# Side-chain edits in a nanobody directed at YtxJ

The site on the bacillithiol system redox-active protein YtxJ posed a mixed chemical problem. Aliphatic and aromatic side chains lay beside polar and acidic ones and an accessible stretch of strand backbone, so a nanobody had to cover nonpolar surface while accommodating groups that would otherwise bond to water. Every structure and binding outcome described here was computed, and none was measured.

Target sequence: MLSEHVKELHKQEEWEEVLVRSQDHPVLLLKHSTTCPISARAYREFMAFVGSNASDPAQKMEYRIVKVIESRTLSRRIAEDTEVHHESPQVLLLDSGQVIQHTSHGKITRKRLLQWAQNPFG

Starting nanobody sequence: QVQLVESGGGSVQAGGSLRLSCAASGSISSFYYVGWFRQAPGKEREGVAALRVLNGRTYYANSVKGRFTVSLDNAKNTVYLQMNSLKPEDTALYYCAARVAPGGGGIGPDEFDYWGQGTQVTVSA

Co-folded model of the target and the binder:
């Protein structure tokens, strides 16, 4: 069950909209594998971060998930468009149509994501 | 090999302004990012501002948005940081930094290849 703040990407047009919306506010995207235990931990860390960050009125951030196996073509296009090598699990922080932070696997933690929210330079 | 040299630091009272300059030995037009970082005594180096050279897009730490402006003058091969409405917490050693290599790696300090030696900014209450 997704938080009301998190939207799943299924179509390439939805990814194109993310790039547009990132001109106004940062967008945090999780590349998630539903069958991988490492990705399950990253998913819990991501959702814990969203729960605290979305409730802060000073934080203007949007949240997205893509399921990398179910949406393989879209996941591949995201890697091509961003020029960030595909990893799973992986988070991408998008601002003004560019990835300005990314991390993967065990480095995906609530603490790291909170640090990015405070300063986009990390 | 790129060399970066900052200038324009100094002491100013709160509310004042300073303009930092960063002269580069290589052509800035060929860089991927240019930016400014700062380090206060006893603290970690933190990002302040960055500029994507190709398209001119800028990025700022939340603490300086609306007060600081990063810019580029290709003719003078110089990066600037205009700092307005300065506060005591802006007191730090300010570094110019450059990332030459392309790629989607981001704007964190580990993504920057070349660093100046820094210029001191001191803001008194």
């Amino acid at each position: 069950m997704l938080s009301e703040h998190v939207k799943e990407l299924h179509k390439q047009e939805e990814w194109e909209e993310v790039l547009v919306r990132s001109q106004d506010h940062p967008v945090l995207l999780l590349k998630h594998s539903t069958t991988c235990p490492i990705s399950a931990r990253a998913y819990r860390e991501f959702m814990a971060f969203v729960g605290s960050n979305a409730s802060d009125p000073a934080q203007k951030m949007e949240y997205r998930i893509v399921k990398v196996i179910e949406s393989r073509t879209l996941s591949r296009r995201i890697a091509e468009d961003t020029e960030v090598h595909h990893e799973s699990p992986q988070v991408l922080l998008l601002d003004s149509g560019q990835v300005i932070q990314h991390t993967s696997h065990g480095k995906i933690t609530r603490k790291r994501l909170l640090q990015w929210a405070q300063n986009p330079f990390g | 090999q790129v060399q970066l040299v900052e200038s324009g630091g100094g002491s100013v009272q709160a509310g004042g302004s300073l303009r930092l300059s960063c002269a580069a030995s290589g052509s800035i037009s060929s860089f991927y990012y240019v930016g400014w970082f700062r380090q206060a005594p006893g603290k970690e180096r933190e990002g302040v501002a960055a500029l994507r050279v190709l398209n001119g897009r800028t990025y700022y730490a939340n603490s300086v948005k609306g007060r600081f402006t990063v810019s580029l003058d290709n003719a003078k091969n110089t990066v600037y940081l205009q700092m307005n409405s300065l506060k005591p917490e802006d007191t730090a050693l300010y570094y110019c930094a450059a990332r030459v290599a392309p790629g989607g790696g981001g704007i964190g300090p580990d993504e920057f290849d070349y660093w100046g030696q820094g210029t001191q900014v001191t803001v008194s209450a």

Residues were numbered sequentially along each chain, not by an antibody scheme. At the start, binder F37 (framework) and A50 (CDR2) rested against target F121, and binder Y59 (CDR2) lay across target D95, I100 and F121. Binder I107 (CDR3) contacted target I100, P120 and F121 and shared a backbone hydrogen bond with I100. All edits were in the binder, and each mutant was made from and compared with the best design so far, called the working design.

(1) G104A reduced predicted binding. The CDR3 glycine had only grazed target T82, E83, V84, V99 and H102, whereas alanine settled against E83 and V84. The closer contact brought no benefit, possibly because the loop relied on the backbone freedom of glycine.

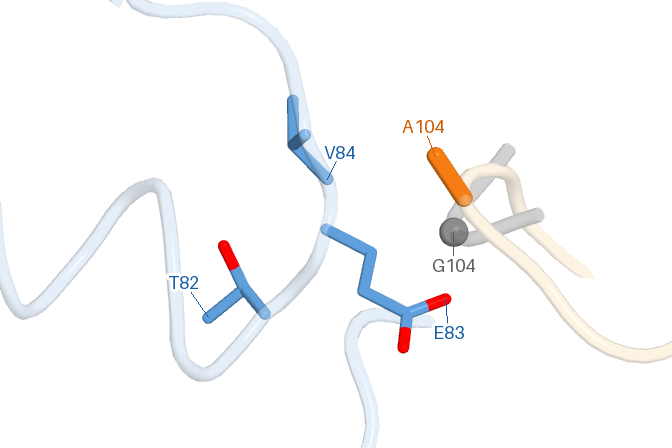
G104A beside target T82, E83 and V84, with the old side chain in gray, the new one in orange and target residues in blue. The close-ups each come from a single predicted structure, whose polar contacts are dashed; a bond that most other predictions lack is treated as absent in the text.

(2) With Y59R+G105D+I107A, predicted binding was greatly reduced. Binder Y59 and I107 had both covered target I100 and F121, while binder G105 had skimmed target H102. The mutant could not be placed reliably on the target. Loss of nonpolar cover was a plausible cause, but the effects of the edits could not be separated.

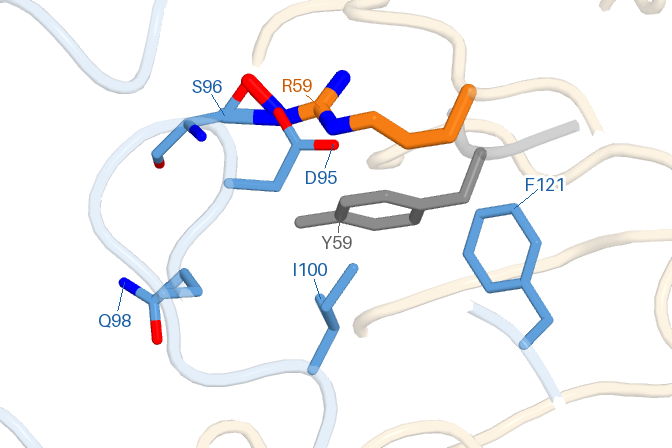
Y59R with target D95, S96, Q98, I100 and F121.

(3) I107R sharply reduced predicted binding and left no dependable model of the complex. Isoleucine had sat among target I100, P120 and F121, a nonpolar cluster that probably could not compensate for stripping water from a charged arginine.

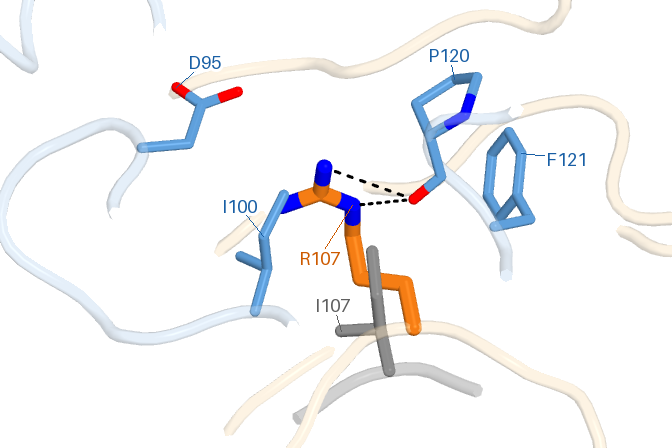
I107R with target D95, I100, P120 and F121.

(4) R57P improved predicted binding, and this mutant became the working design. The CDR2 arginine had made only glancing contact with target Q23 and S96. Proline fitted against target S96 and Q98, and binder Y59 gained a hydrogen bond to the backbone of target D95. The compact, rigid ring may have helped seat CDR2 against the target.

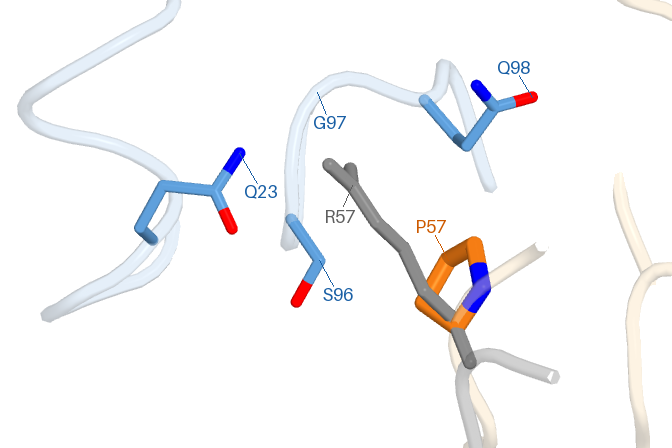
R57P with target Q23, S96, G97 and Q98.

(5) Y33W left predicted binding much reduced. The CDR1 tyrosine had lightly touched target Q98 and V99, and tryptophan kept no consistent contact. So small a loss did not explain the result, although the larger ring may have disturbed neighboring binder loops.

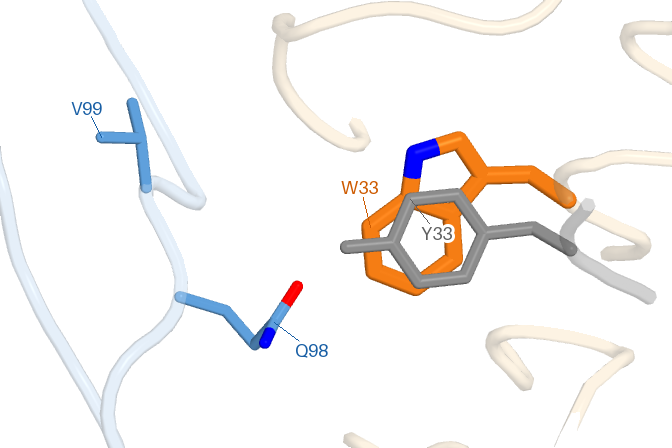
Y33W with target Q98 and V99.

(6) I107R, now made in the design carrying P57, again greatly reduced predicted binding. Where isoleucine had met target I100, P120 and F121, arginine yielded no credible arrangement. The gain in CDR2 evidently could not offset this substitution.

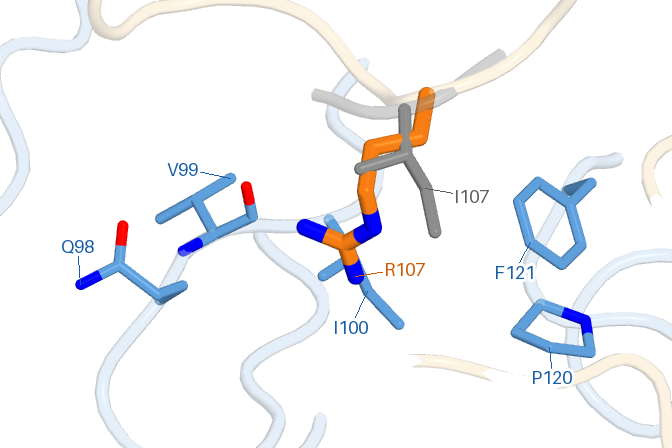
I107R, laid onto the earlier design's pose, with target Q98, V99, I100, P120 and F121.

(7) For G105T, predicted binding was reduced. Glycine and threonine both merely brushed target H102, so the contacts gave no explanation. A β-branched residue may have restricted the shape of this glycine-rich part of CDR3.

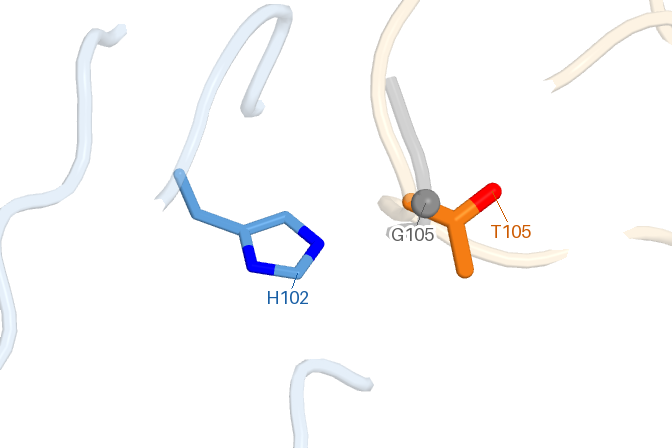
G105T with target H102.

(8) I107V reduced predicted binding by a wide margin. Valine kept the backbone hydrogen bond to target I100 and the contact with target F121, but no longer packed against I100 or P120. One carbon shorter than isoleucine, it apparently could not span the cluster, which suggested that nonpolar character alone was insufficient.

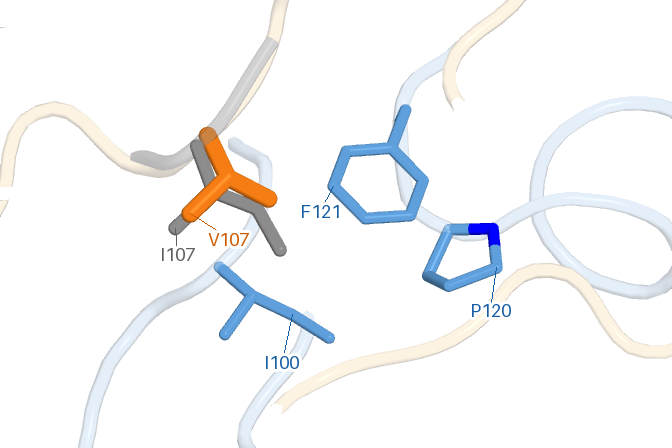
I107V with target I100, P120 and F121.

(9) P109I improved predicted binding and was carried forward. Both residues made only marginal contact with target F121, but the backbone of binder framework residue G47 gained a hydrogen bond to target N119. The benefit was probably indirect, with removal of the proline ring letting CDR3 and the adjoining interface adjust.

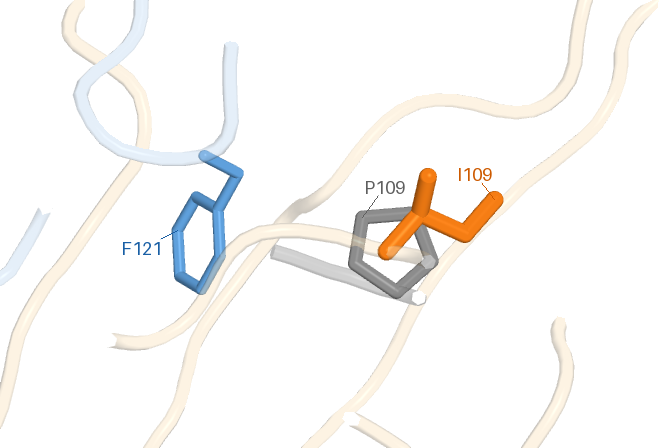
P109I with target F121.

(10) Y32E+P102R+G103P gave improved predicted binding, and all three edits entered the working design. Binder position 32 lost its faint contact with target Q98, position 102 still had no stable partner, and position 103 still only grazed target E83. The gains lay elsewhere: binder A61 met target N119, and the backbone of binder G104 formed a hydrogen bond to target H102. Binder N62 now bonded to the backbone of target Q118 through its own backbone instead of its side chain. Proline may have stiffened CDR3 usefully, but no single edit could be credited.

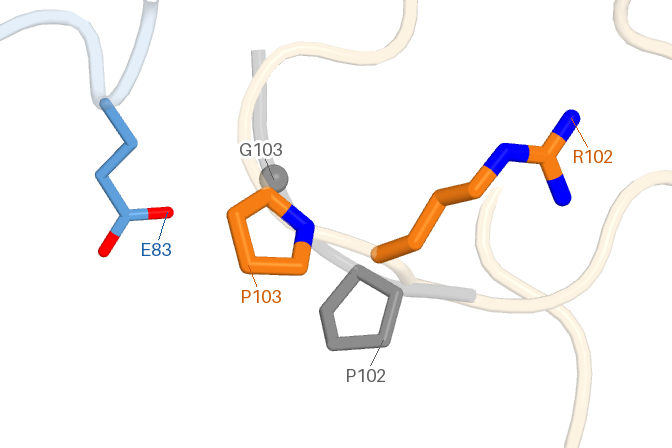
G103P and P102R with target E83.

(11) After P103H+I107W+G108K, predicted binding was greatly reduced, and no reliable complex emerged. Binder I107 had filled the nonpolar cluster, binder P103 had skimmed target E83, and binder G108 had lain just within reach of target I100, Q101 and F121. Crowding by adjacent tryptophan and lysine was one possible cause, although no edit was tested alone.

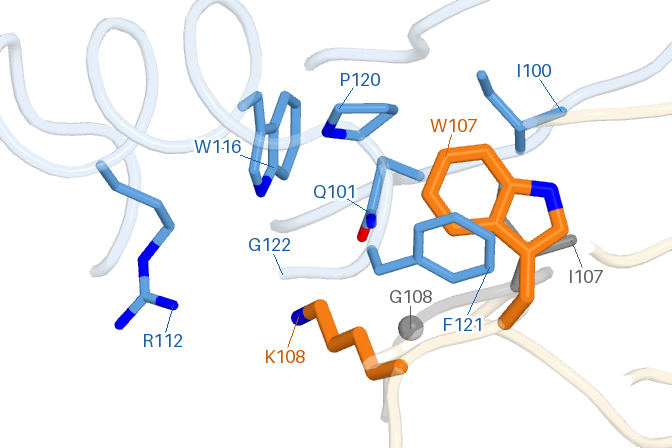
I107W and G108K with target I100, Q101, R112, W116, P120, F121 and G122.

(12) I107F reduced predicted binding. Phenylalanine preserved the backbone hydrogen bond and the contacts with target I100, P120 and F121, but binder Y59 lost its hydrogen bond to the backbone of target D95. The flat ring may have covered the cluster at the cost of shifting its neighbor. Together with the valine and arginine results, this pointed to a need for suitable shape as well as nonpolar character.

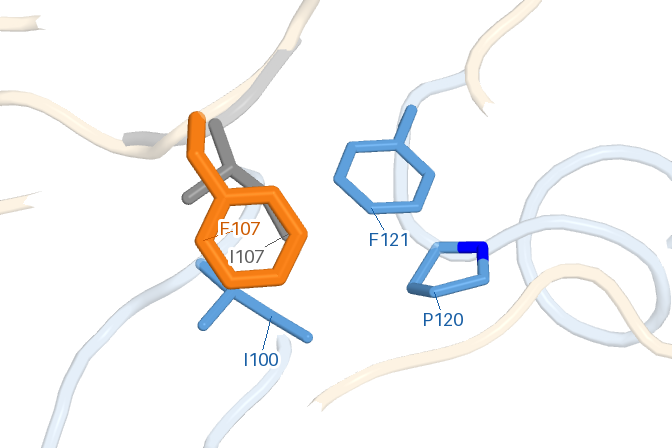
I107F with target I100, P120 and F121.

(13) R52S+G108I+I109Y severely reduced predicted binding, leaving the nanobody's placement uncertain. In the working design, binder R52 lay against target Q98 and hydrogen-bonded to it, and binder I109 by now shared a backbone hydrogen bond with target F121. Serine may have been too short to reach Q98, or the added bulk at binder positions 108 and 109 may have crowded F121.

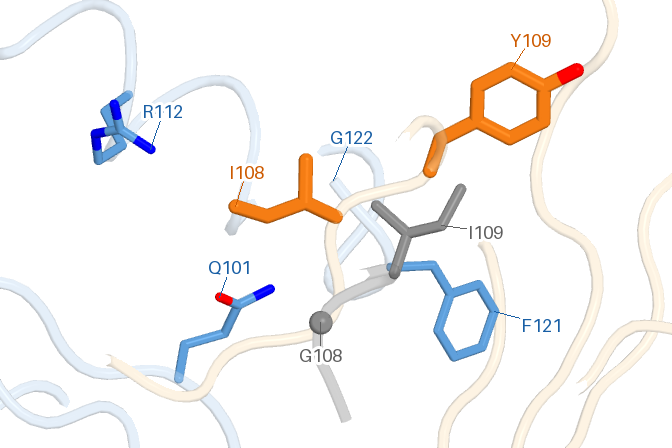
G108I and I109Y with target Q101, R112, F121 and G122.

(14) With R52K, predicted binding was essentially unchanged, and the working design kept arginine. Lysine reproduced both the hydrogen bond and the packing with target Q98, although binder A61 lost contact with target N119. Either long, basic side chain seemed able to serve this glutamine.

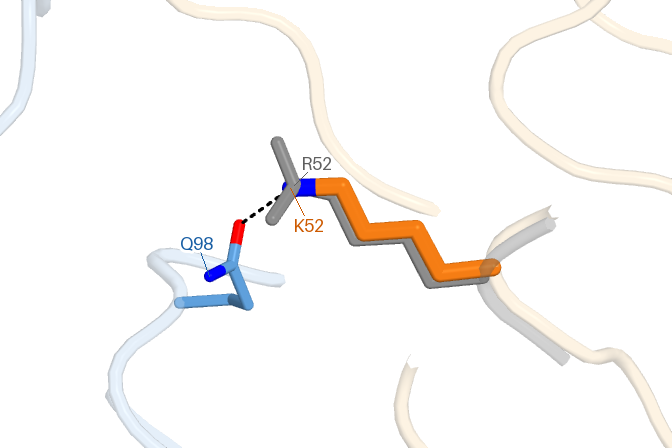
R52K with target Q98.

(15) For R52T+G108H+I109H, predicted binding was strongly reduced. No trustworthy arrangement remained in which to trace the former contacts with target Q98, I100, Q101 and F121. Like mutant 13, this one shortened binder residue 52 while replacing G108 and I109, so the cause could not be narrowed to one position.

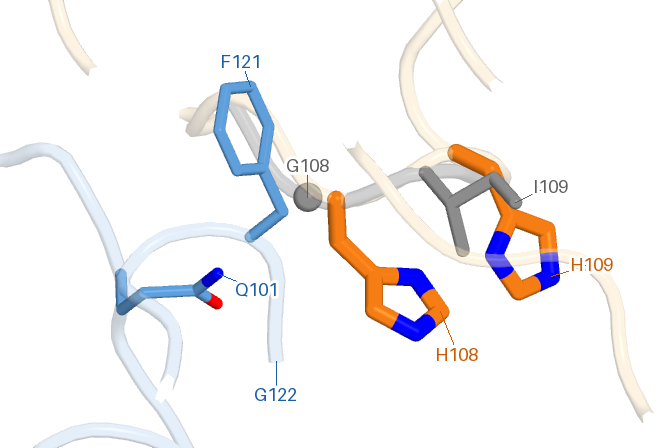
G108H and I109H with target Q101, F121 and G122.

(16) A50M reduced predicted binding. Methionine lay against target F121 as alanine had, but binder A61 no longer met target N119. The longer side chain may have held this target loop slightly away from the framework.

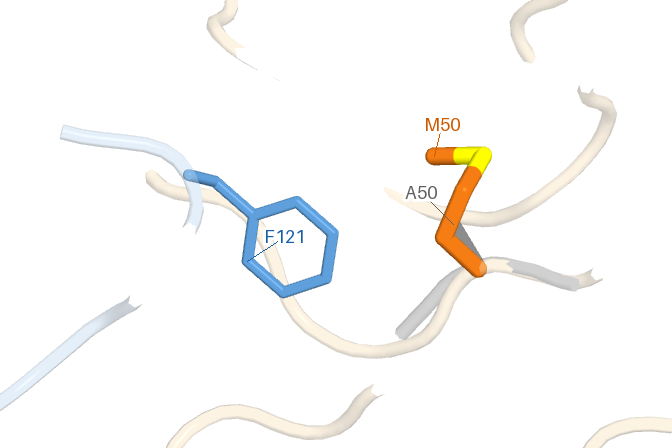
A50M with target F121.

The best design overall was mutant 10, which carried Y32E+R57P+P102R+G103P+P109I. Its predicted binding was greatly improved over the start, and its interface was modelled with confidence.

Final nanobody sequence: QVQLVESGGGSVQAGGSLRLSCAASGSISSFEYVGWFRQAPGKEREGVAALRVLNGPTYYANSVKGRFTVSLDNAKNTVYLQMNSLKPEDTALYYCAARVARPGGGIGIDEFDYWGQGTQVTVSA

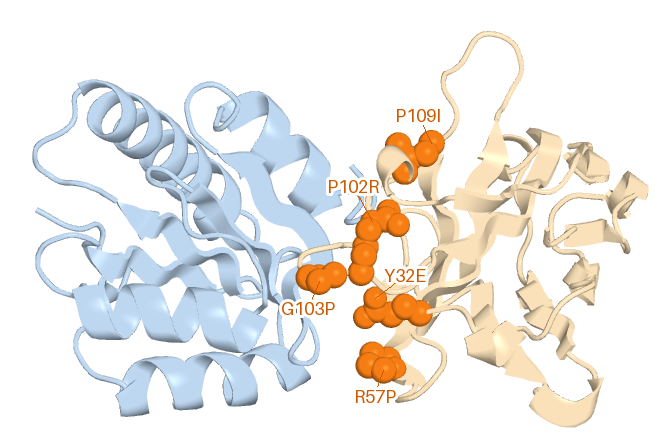
The whole final complex, with the target in pale blue, the binder in pale orange and side chains that differ from the start as orange spheres.

The predictions favored a closely fitted nonpolar center over target I100, P120 and F121. Isoleucine at binder position 107 spanned all three and outperformed every replacement tried. Binder F37, Y59 and A50 completed this center, with small alanine preferred to methionine at position 50. At the edge, the predictions favored proline at binder position 57 against target S96, and accepted either arginine or lysine at position 52 as a long hydrogen-bond donor to target Q98.

Hydrogen bonds involving backbone groups surrounded the center. They joined binder G47 to target N119, binder Y59 to target D95, binder N62 to target A117 and Q118, binder G104 to target E83 and H102, binder I107 to target I100, and binder I109 to target F121. Each improvement in predicted binding came from editing residues with little direct contact and was accompanied by a new hydrogen bond elsewhere.

Within the binder, the predictions also favored glycine at 104 and 105 and isoleucine over proline at 109. They disfavored a charged, shorter or aromatic residue at 107 and tryptophan at 33. Enlarging G108 or shortening R52 also appeared risky, although those edits were only tested in combination with others.